# Variants of a minibinder against Cmr5

The target was the CRISPR type III-B/RAMP module-associated protein Cmr5.

Target sequence: MTSLQKTLDQQRAADAWRCVSSCLNDAIAALNAEIQKAKDQKRRSDLERKLDLLKRERAANDWRKSYGSLARKVPMLVLTNGLGQTLAFLRSKGKDDQSDEHNVLFRHLSEWTMRQVAPNTKDGDLLKWMLNNDSAAYRRASTEALAYLVWLKRFAEAELPTEEE

Starting binder sequence: SDDEEEEDALEEKLLKKIKKKVRKKAKKVKKKVLKGEKNAEDVKQFIFPMFDKYLPKFKNEKIERRLAKFLMKLAMALLAAAGEVEAAAQ

Structure prediction before any mutation:
Amino acid sequence: MTSLQKTLDQQRAADAWRCVSSCLNDAIAALNAEIQKAKDQKRRSDLERKLDLLKRERAANDWRKSYGSLARKVPMLVLTNGLGQTLAFLRSKGKDDQSDEHNVLFRHLSEWTMRQVAPNTKDGDLLKWMLNNDSAAYRRASTEALAYLVWLKRFAEAELPTEEE
Amino acid sequence: SDDEEEEDALEEKLLKKIKKKVRKKAKKVKKKVLKGEKNAEDVKQFIFPMFDKYLPKFKNEKIERRLAKFLMKLAMALLAAAGEVEAAAQ
Repeated sequence: MTSLQKTLDQQRAADAWRCVSSCLNDAIAALNAEIQKAKDQKRRSDLERKLDLLKRERAANDWRKSYGSLARKVPMLVLTNGLGQTLAFLRSKGKDDQSDEHNVLFRHLSEWTMRQVAPNTKDGDLLKWMLNNDSAAYRRASTEALAYLVWLKRFAEAELPTEEE
Repeated sequence: SDDEEEEDALEEKLLKKIKKKVRKKAKKVKKKVLKGEKNAEDVKQFIFPMFDKYLPKFKNEKIERRLAKFLMKLAMALLAAAGEVEAAAQ
């Protein structure tokens, strides 16, 4: 218990590393969660088929390329359009597909940032939280999100494939 | 083919040169960190621009990614050193 406490930047880096290293597994976990919730047999079968396809090497690699490309772009999107518009964009592109890379990245960013700015809140939905809070809270979230996203981008550059074409 | 192989060989040489240069500078930064003269922010100001400076020099994405991995490992080591010094100064 007397071990050195990690700095906030070390914590950001550790979380971003986990998210980048496990991004496909997080997509797979999201599909498994949807399969467990499905009450309709046709929907369950469609989700199970989607899961099997995603686990194939080519699809898995393409998915990782897409997440990596997105992670490289998101810091600039926040700087240009603001955090709220960026989160809305991610949700819009991901729609109701919880394994879509936009939704996975949304959750990675949202859960980290919420743990820092609203640690007592159970819901990890940063966009919802920002809409229910004042401008000071928005600025705190934006500052933390950008600090985190720099690490996410750098790890994506280090670990994830890019478009070969 | 032959042109692509020659370009990759040149990029491998470039990678080695950049890693040597960055490692030498990183040793100097680490010494100052261990003395308490530089902190975590100084580490970030040293390492993060290296990504923007050197990664665009590569057309081969696999070679580029190897440099990015090297830079990230170095960043994590320097940041860990800065964190230990800050805690010890408490």

All structures and mutation effects described here were inferred from computational predictions and were not measured.

## Phe48Met and Phe51Ser

On this prediction, Phe48Met with Phe51Ser, both in binder helix 2, left binding about the same, and the starting design remained the reference. Met48 kept the packing against target Val150, Trp151 and Arg154, and Ser51 still touched Arg154, suggesting that neither ring was essential. Elsewhere, binder Arg65 gained a salt bridge to target Glu165, while binder Leu55 lost contact with target Glu157.

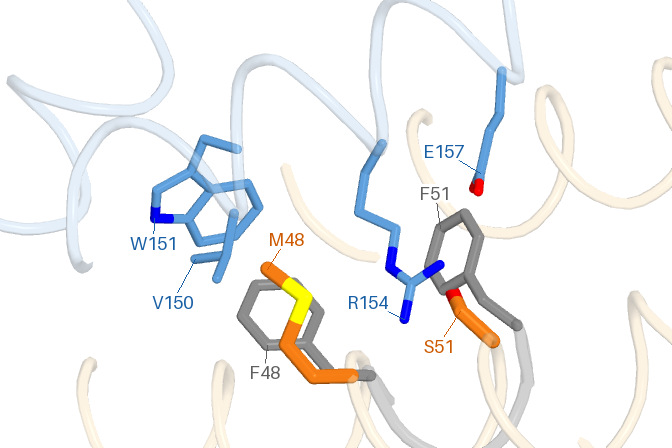
Phe48Met and Phe51Ser, with old side chains in gray, new ones in orange, and target Val150, Trp151, Arg154 and Glu157 in blue. The close-ups each come from a single predicted structure, whose polar contacts are dashed; the text follows the consensus of the predictions, so the two can differ.

## Phe51Ala

The modelled interaction suffered with Phe51Ala. Phe51 had packed against target Arg154, and the variant could not be placed reliably. Lost bulk alone was an incomplete explanation, since serine had been tolerated here alongside Met48.

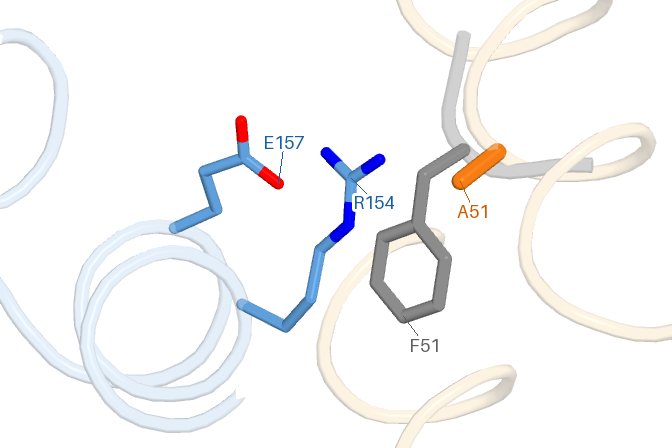
Phe51Ala laid onto the reference pose, with target Arg154 and Glu157.

## Leu55Asn

Predicted affinity decreased following Leu55Asn in helix 2. Leucine had rested against target Glu157, whereas the variant had no dependable binding pose. The more polar asparagine may have been a poorer partner for the glutamate's hydrocarbon stem.

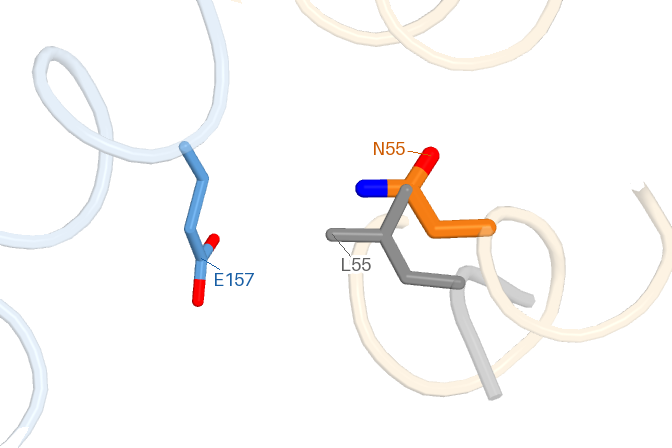
Leu55Asn beside target Glu157.

## Glu64Arg

The Glu64Arg variant was predicted to bind more tightly and became the reference. Glu64, in helix 3, had made no steady contact, and arginine only grazed target Thr162. Binder Ala75 gained packing against target Trp151, while binder Arg65 and Lys69 lost theirs against target Ala158. These contacts explained little, but the charge reversal plausibly suited the target's acidic C-terminal tail.

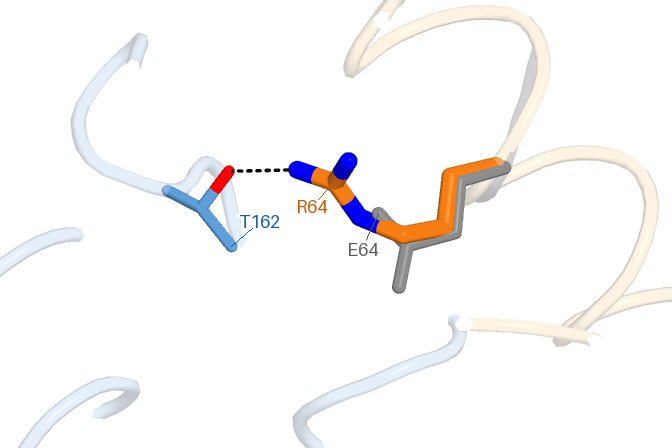
Glu64Arg beside target Thr162.

## Glu61Pro

Glu61Pro in helix 3 won by a large margin on predicted binding and was carried forward. Glu61 had touched target Pro161 and hydrogen-bonded to Thr162, but lay near the like-charged Glu164. Proline instead packed against target Glu164 and Glu165. Binder Arg64 gained a salt bridge to target Glu164, and binder Arg65 gained packing against target Ala158 and Glu159. Relief of charge repulsion probably helped the tail settle against the binder.

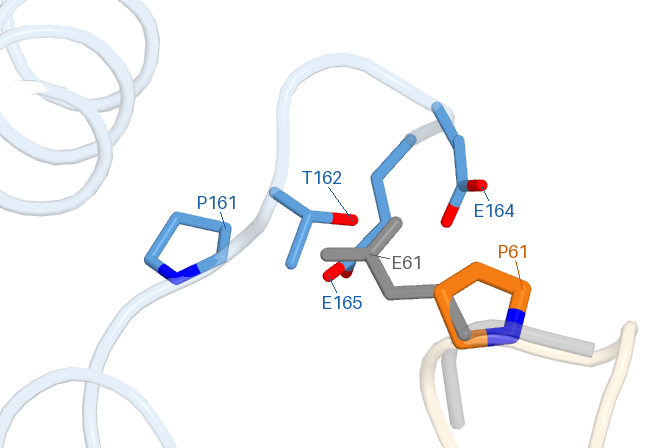
Glu61Pro with target Pro161, Thr162, Glu164 and Glu165.

## Phe51Trp and Lys69Arg

As modelled, Phe51Trp with Lys69Arg made binding much weaker. Trp51 kept the contact with target Arg154 and added packing and a hydrogen bond to Glu157. In helix 3, Arg69 retained the salt bridge to target Glu159 but lost the packing against Ala158. Binder Leu55, Met72 and Leu79 also lost contacts. The larger side chains may have disturbed the fit, although neither was tested alone.

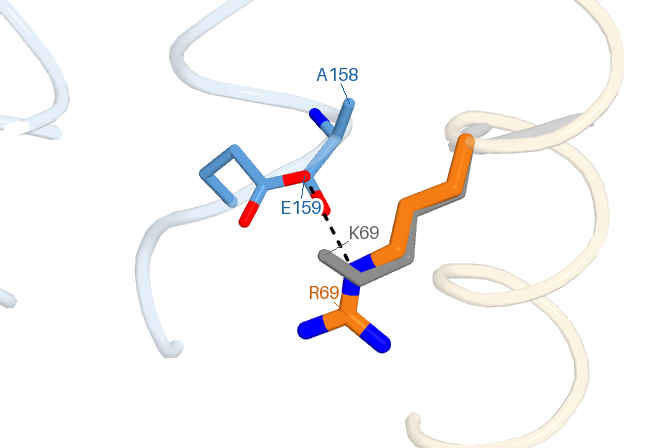
Lys69Arg with target Ala158 and Glu159.

## Asp52Gln

The computed interaction weakened with Asp52Gln in helix 2. Aspartate's salt bridge to target Arg154 gave way to a hydrogen bond with Glu157 and packing against Ala158. The pose shifted, bringing binder Phe51 against target Trp17 and Phe155 and removing the packing of binder Lys44 against target Asp9. The salt bridge may therefore have helped hold the binder in register.

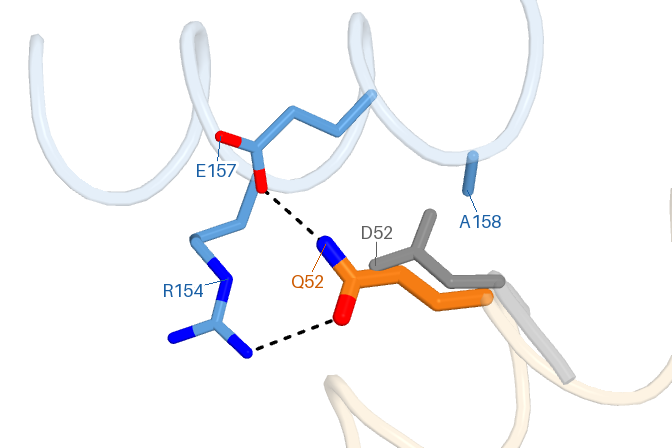
Asp52Gln with target Arg154, Glu157 and Ala158, the reference binder laid onto the new pose.

## Leu79Met and Ala82Val

Predicted affinity increased following Leu79Met and Ala82Val in helix 3, and both entered the reference. Met79 kept leucine's packing against target Asp9 and Trp151 but lost Gln10, while neither alanine nor valine at binder position 82 made steady contact. The contacts did not explain the gain, and neither mutation could be credited alone.

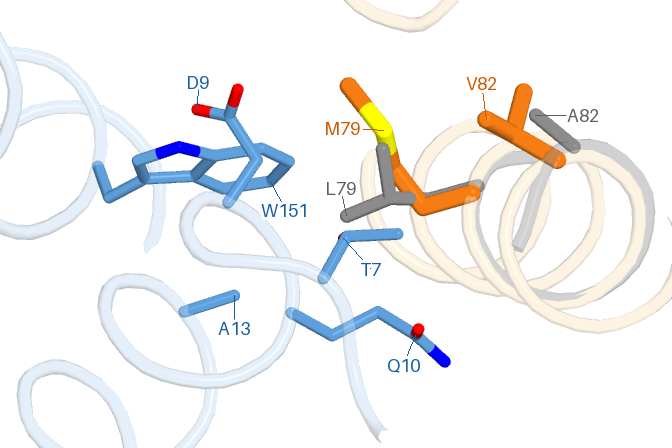
Leu79Met and Ala82Val with target Thr7, Asp9, Gln10, Ala13 and Trp151.

## Ala68Ile

The Ala68Ile variant was expected to bind far less tightly than the reference. Ala68 in helix 3 had sat against target Glu157 and Ala158, and no reliable pose emerged with isoleucine. A branched side chain probably did not fit at such close range.

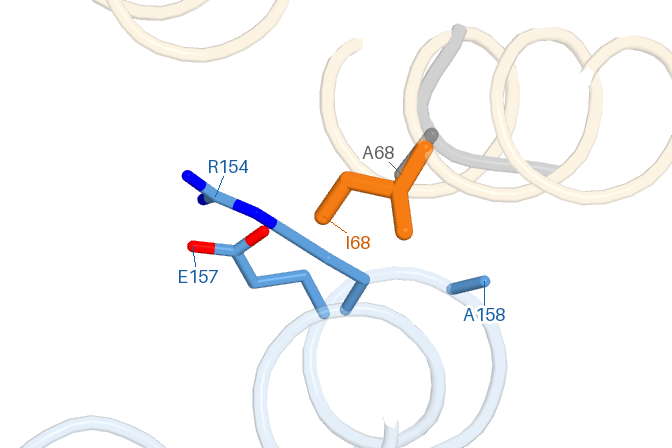
Ala68Ile laid onto the reference pose, with target Arg154, Glu157 and Ala158.

## Phe51Gln

Against the reference, Phe51Gln roughly tied on predicted binding and was not retained. Glutamine preserved the packing against target Arg154 and added a hydrogen bond to Glu157, possibly compensating for the missing ring. Binder Ala40 gained contact with target Asp9, while binder Arg65 and Lys69 lost hydrogen bonds to the target backbone.

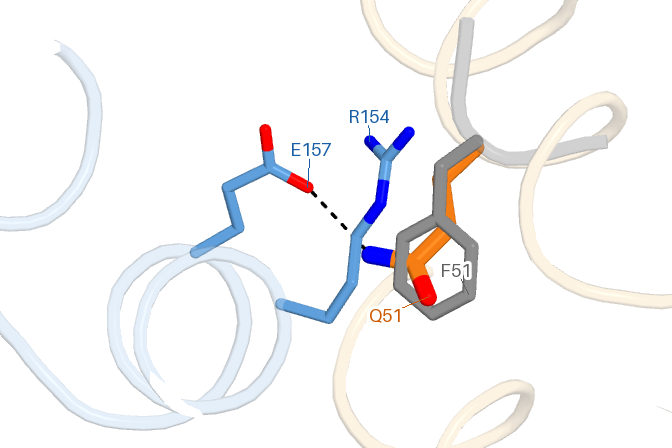
Phe51Gln with target Arg154 and Glu157.

## Ala68Tyr and Lys69Leu

On this prediction, Ala68Tyr with Lys69Leu made binding much weaker. The variant's placement was uncertain. Tyrosine may have crowded target Glu157 and Ala158, consistent with Ala68Ile, while leucine could not reproduce lysine's salt bridge to target Glu159 or its hydrogen bond to the Ala158 backbone. The two effects could not be separated.

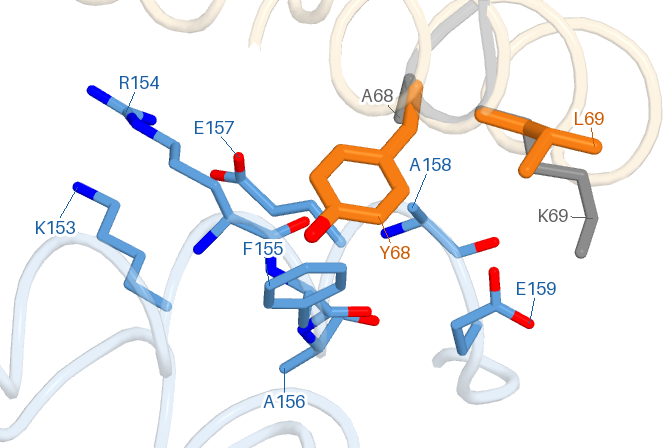
Ala68Tyr and Lys69Leu laid onto the reference pose, with target Lys153 through Glu159.

## Glu86Tyr

The modelled interaction was essentially unaffected by Glu86Tyr in helix 3, so the reference stood. Glutamate had only brushed target Thr7, whereas tyrosine lay against Gln5, Lys6 and Thr7. Extra contact with this possibly flexible N-terminal segment appeared to be worth little.

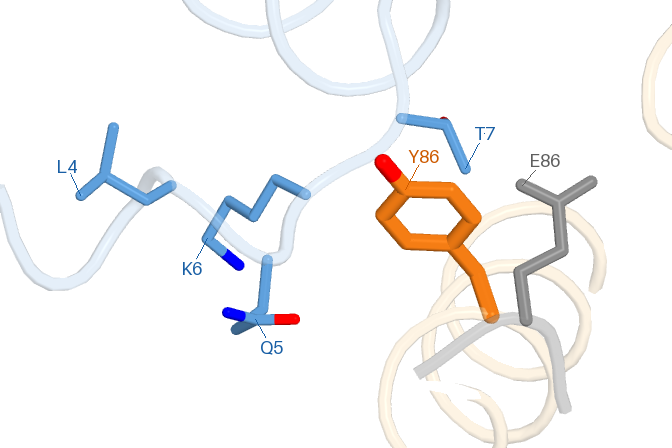
Glu86Tyr with target Leu4, Gln5, Lys6 and Thr7.

## Phe48Tyr and Arg65Gln

Computed affinity fell sharply following Phe48Tyr and Arg65Gln. No trustworthy pose was obtained. Arg65 had packed against target Ala158 and Glu159, hydrogen-bonded to the Leu160 backbone and formed a salt bridge with Glu165. Glutamine removed its charge, while tyrosine added a hydroxyl to the ring that had covered target Val150, Trp151 and Arg154. Either change, or both, could have caused the loss.

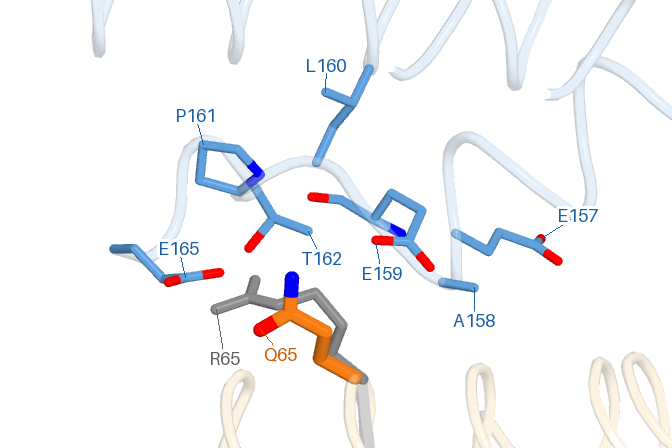
Arg65Gln laid onto the reference pose, with target Glu157 through Thr162 and Glu165.

## Glu41Ile

The Glu41Ile variant was predicted to bind less tightly than the reference. Glu41 in helix 2 had been near the like-charged target Asp9, and isoleucine made no lasting contact. Removing this apparent repulsion did not help, and the contacts left the loss unexplained.

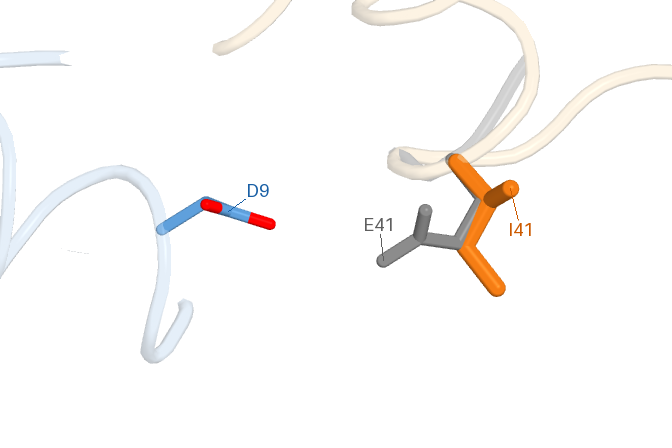
Glu41Ile beside target Asp9.

## Asp52Tyr and Lys69Gln

Against the reference, Asp52Tyr with Lys69Gln lost heavily on predicted binding. Asp52 and Lys69 had formed salt bridges with target Arg154 and Glu159, respectively, and the variant could not be positioned with confidence. Loss of these charges was a plausible cause, though tyrosine's bulk may also have contributed.

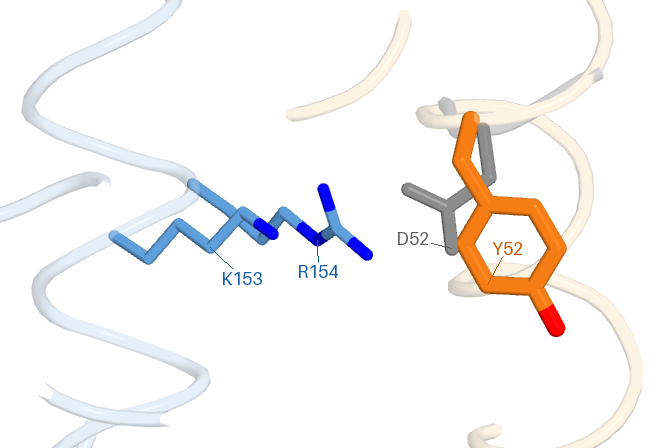
Asp52Tyr laid onto the reference pose, with target Lys153 and Arg154.

## Phe48Glu

As modelled, Phe48Glu made binding weaker. Glutamate still packed against target Val150 and Arg154 and gained a salt bridge to the latter, but no longer touched Trp151. Binder Leu55 also lost contact with target Glu157. The new charge pair apparently did not make up for the lost hydrophobic packing.

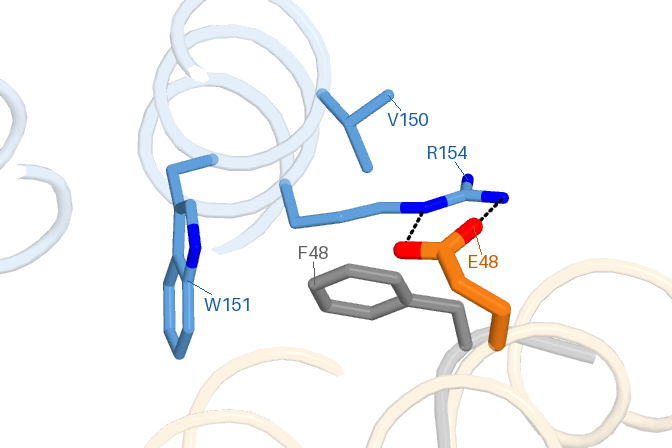
Phe48Glu with target Val150, Trp151 and Arg154.

## Phe48Gln

The predicted interaction suffered with Phe48Gln. Glutamine kept the contact with target Val150 and hydrogen-bonded to Arg154, but lost phenylalanine's packing against Trp151 and Arg154. Glutamate had also lost Trp151, whereas the tolerated methionine had kept it, suggesting that nonpolar contact with this tryptophan mattered.

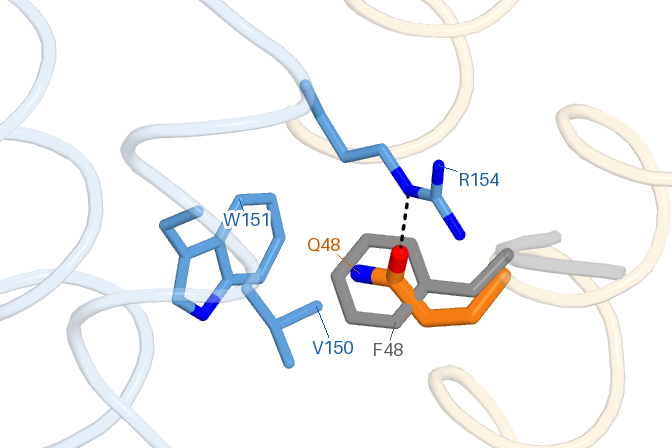
Phe48Gln with target Val150, Trp151 and Arg154.

## The best design and what the predictions favored

The best design carried Glu61Pro, Glu64Arg, Leu79Met and Ala82Val. It was predicted to bind far better than the starting design, with a confidently modelled interface.

Final binder sequence: SDDEEEEDALEEKLLKKIKKKVRKKAKKVKKKVLKGEKNAEDVKQFIFPMFDKYLPKFKNPKIRRRLAKFLMKLAMALMAAVGEVEAAAQ

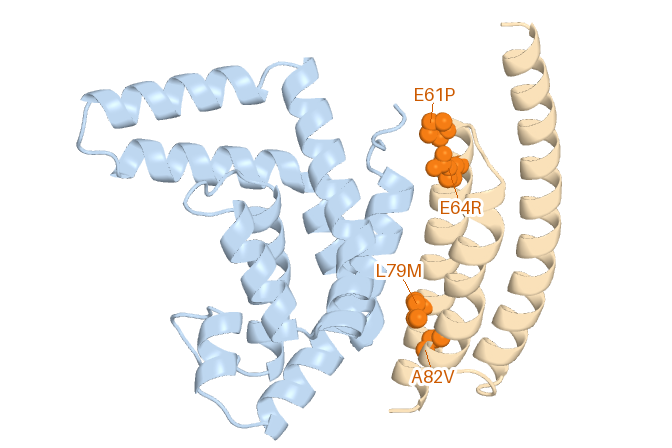
The final complex, with the target in pale blue, the binder in pale orange and the side chains that differ from the start as orange spheres.

The predictions favored a binder whose helices 2 and 3 covered the target helix from Val150 to Glu159 and engaged the acidic tail beyond it. Binder Phe48, Met72, Ala75 and Met79 formed a nonpolar patch around target Trp151, although positions 72 and 75 were never varied. The preferred binder side chains were large and hydrophobic at 48, leucine at 55, small at 68 and acidic at 52, opposite target Arg154. Position 51 accepted phenylalanine or glutamine, but alanine fared worse.

Facing the tail, the predictions favored proline at binder position 61 and arginine at 64 over glutamates. They also supported keeping Arg65 and Lys69, though these were changed only in paired mutations. They argued against bulk at 68, polar replacements at 48 or 55, and loss of the charge at 52. Neither extra packing against the target's N-terminal segment nor replacing binder Glu41 with isoleucine improved predicted binding.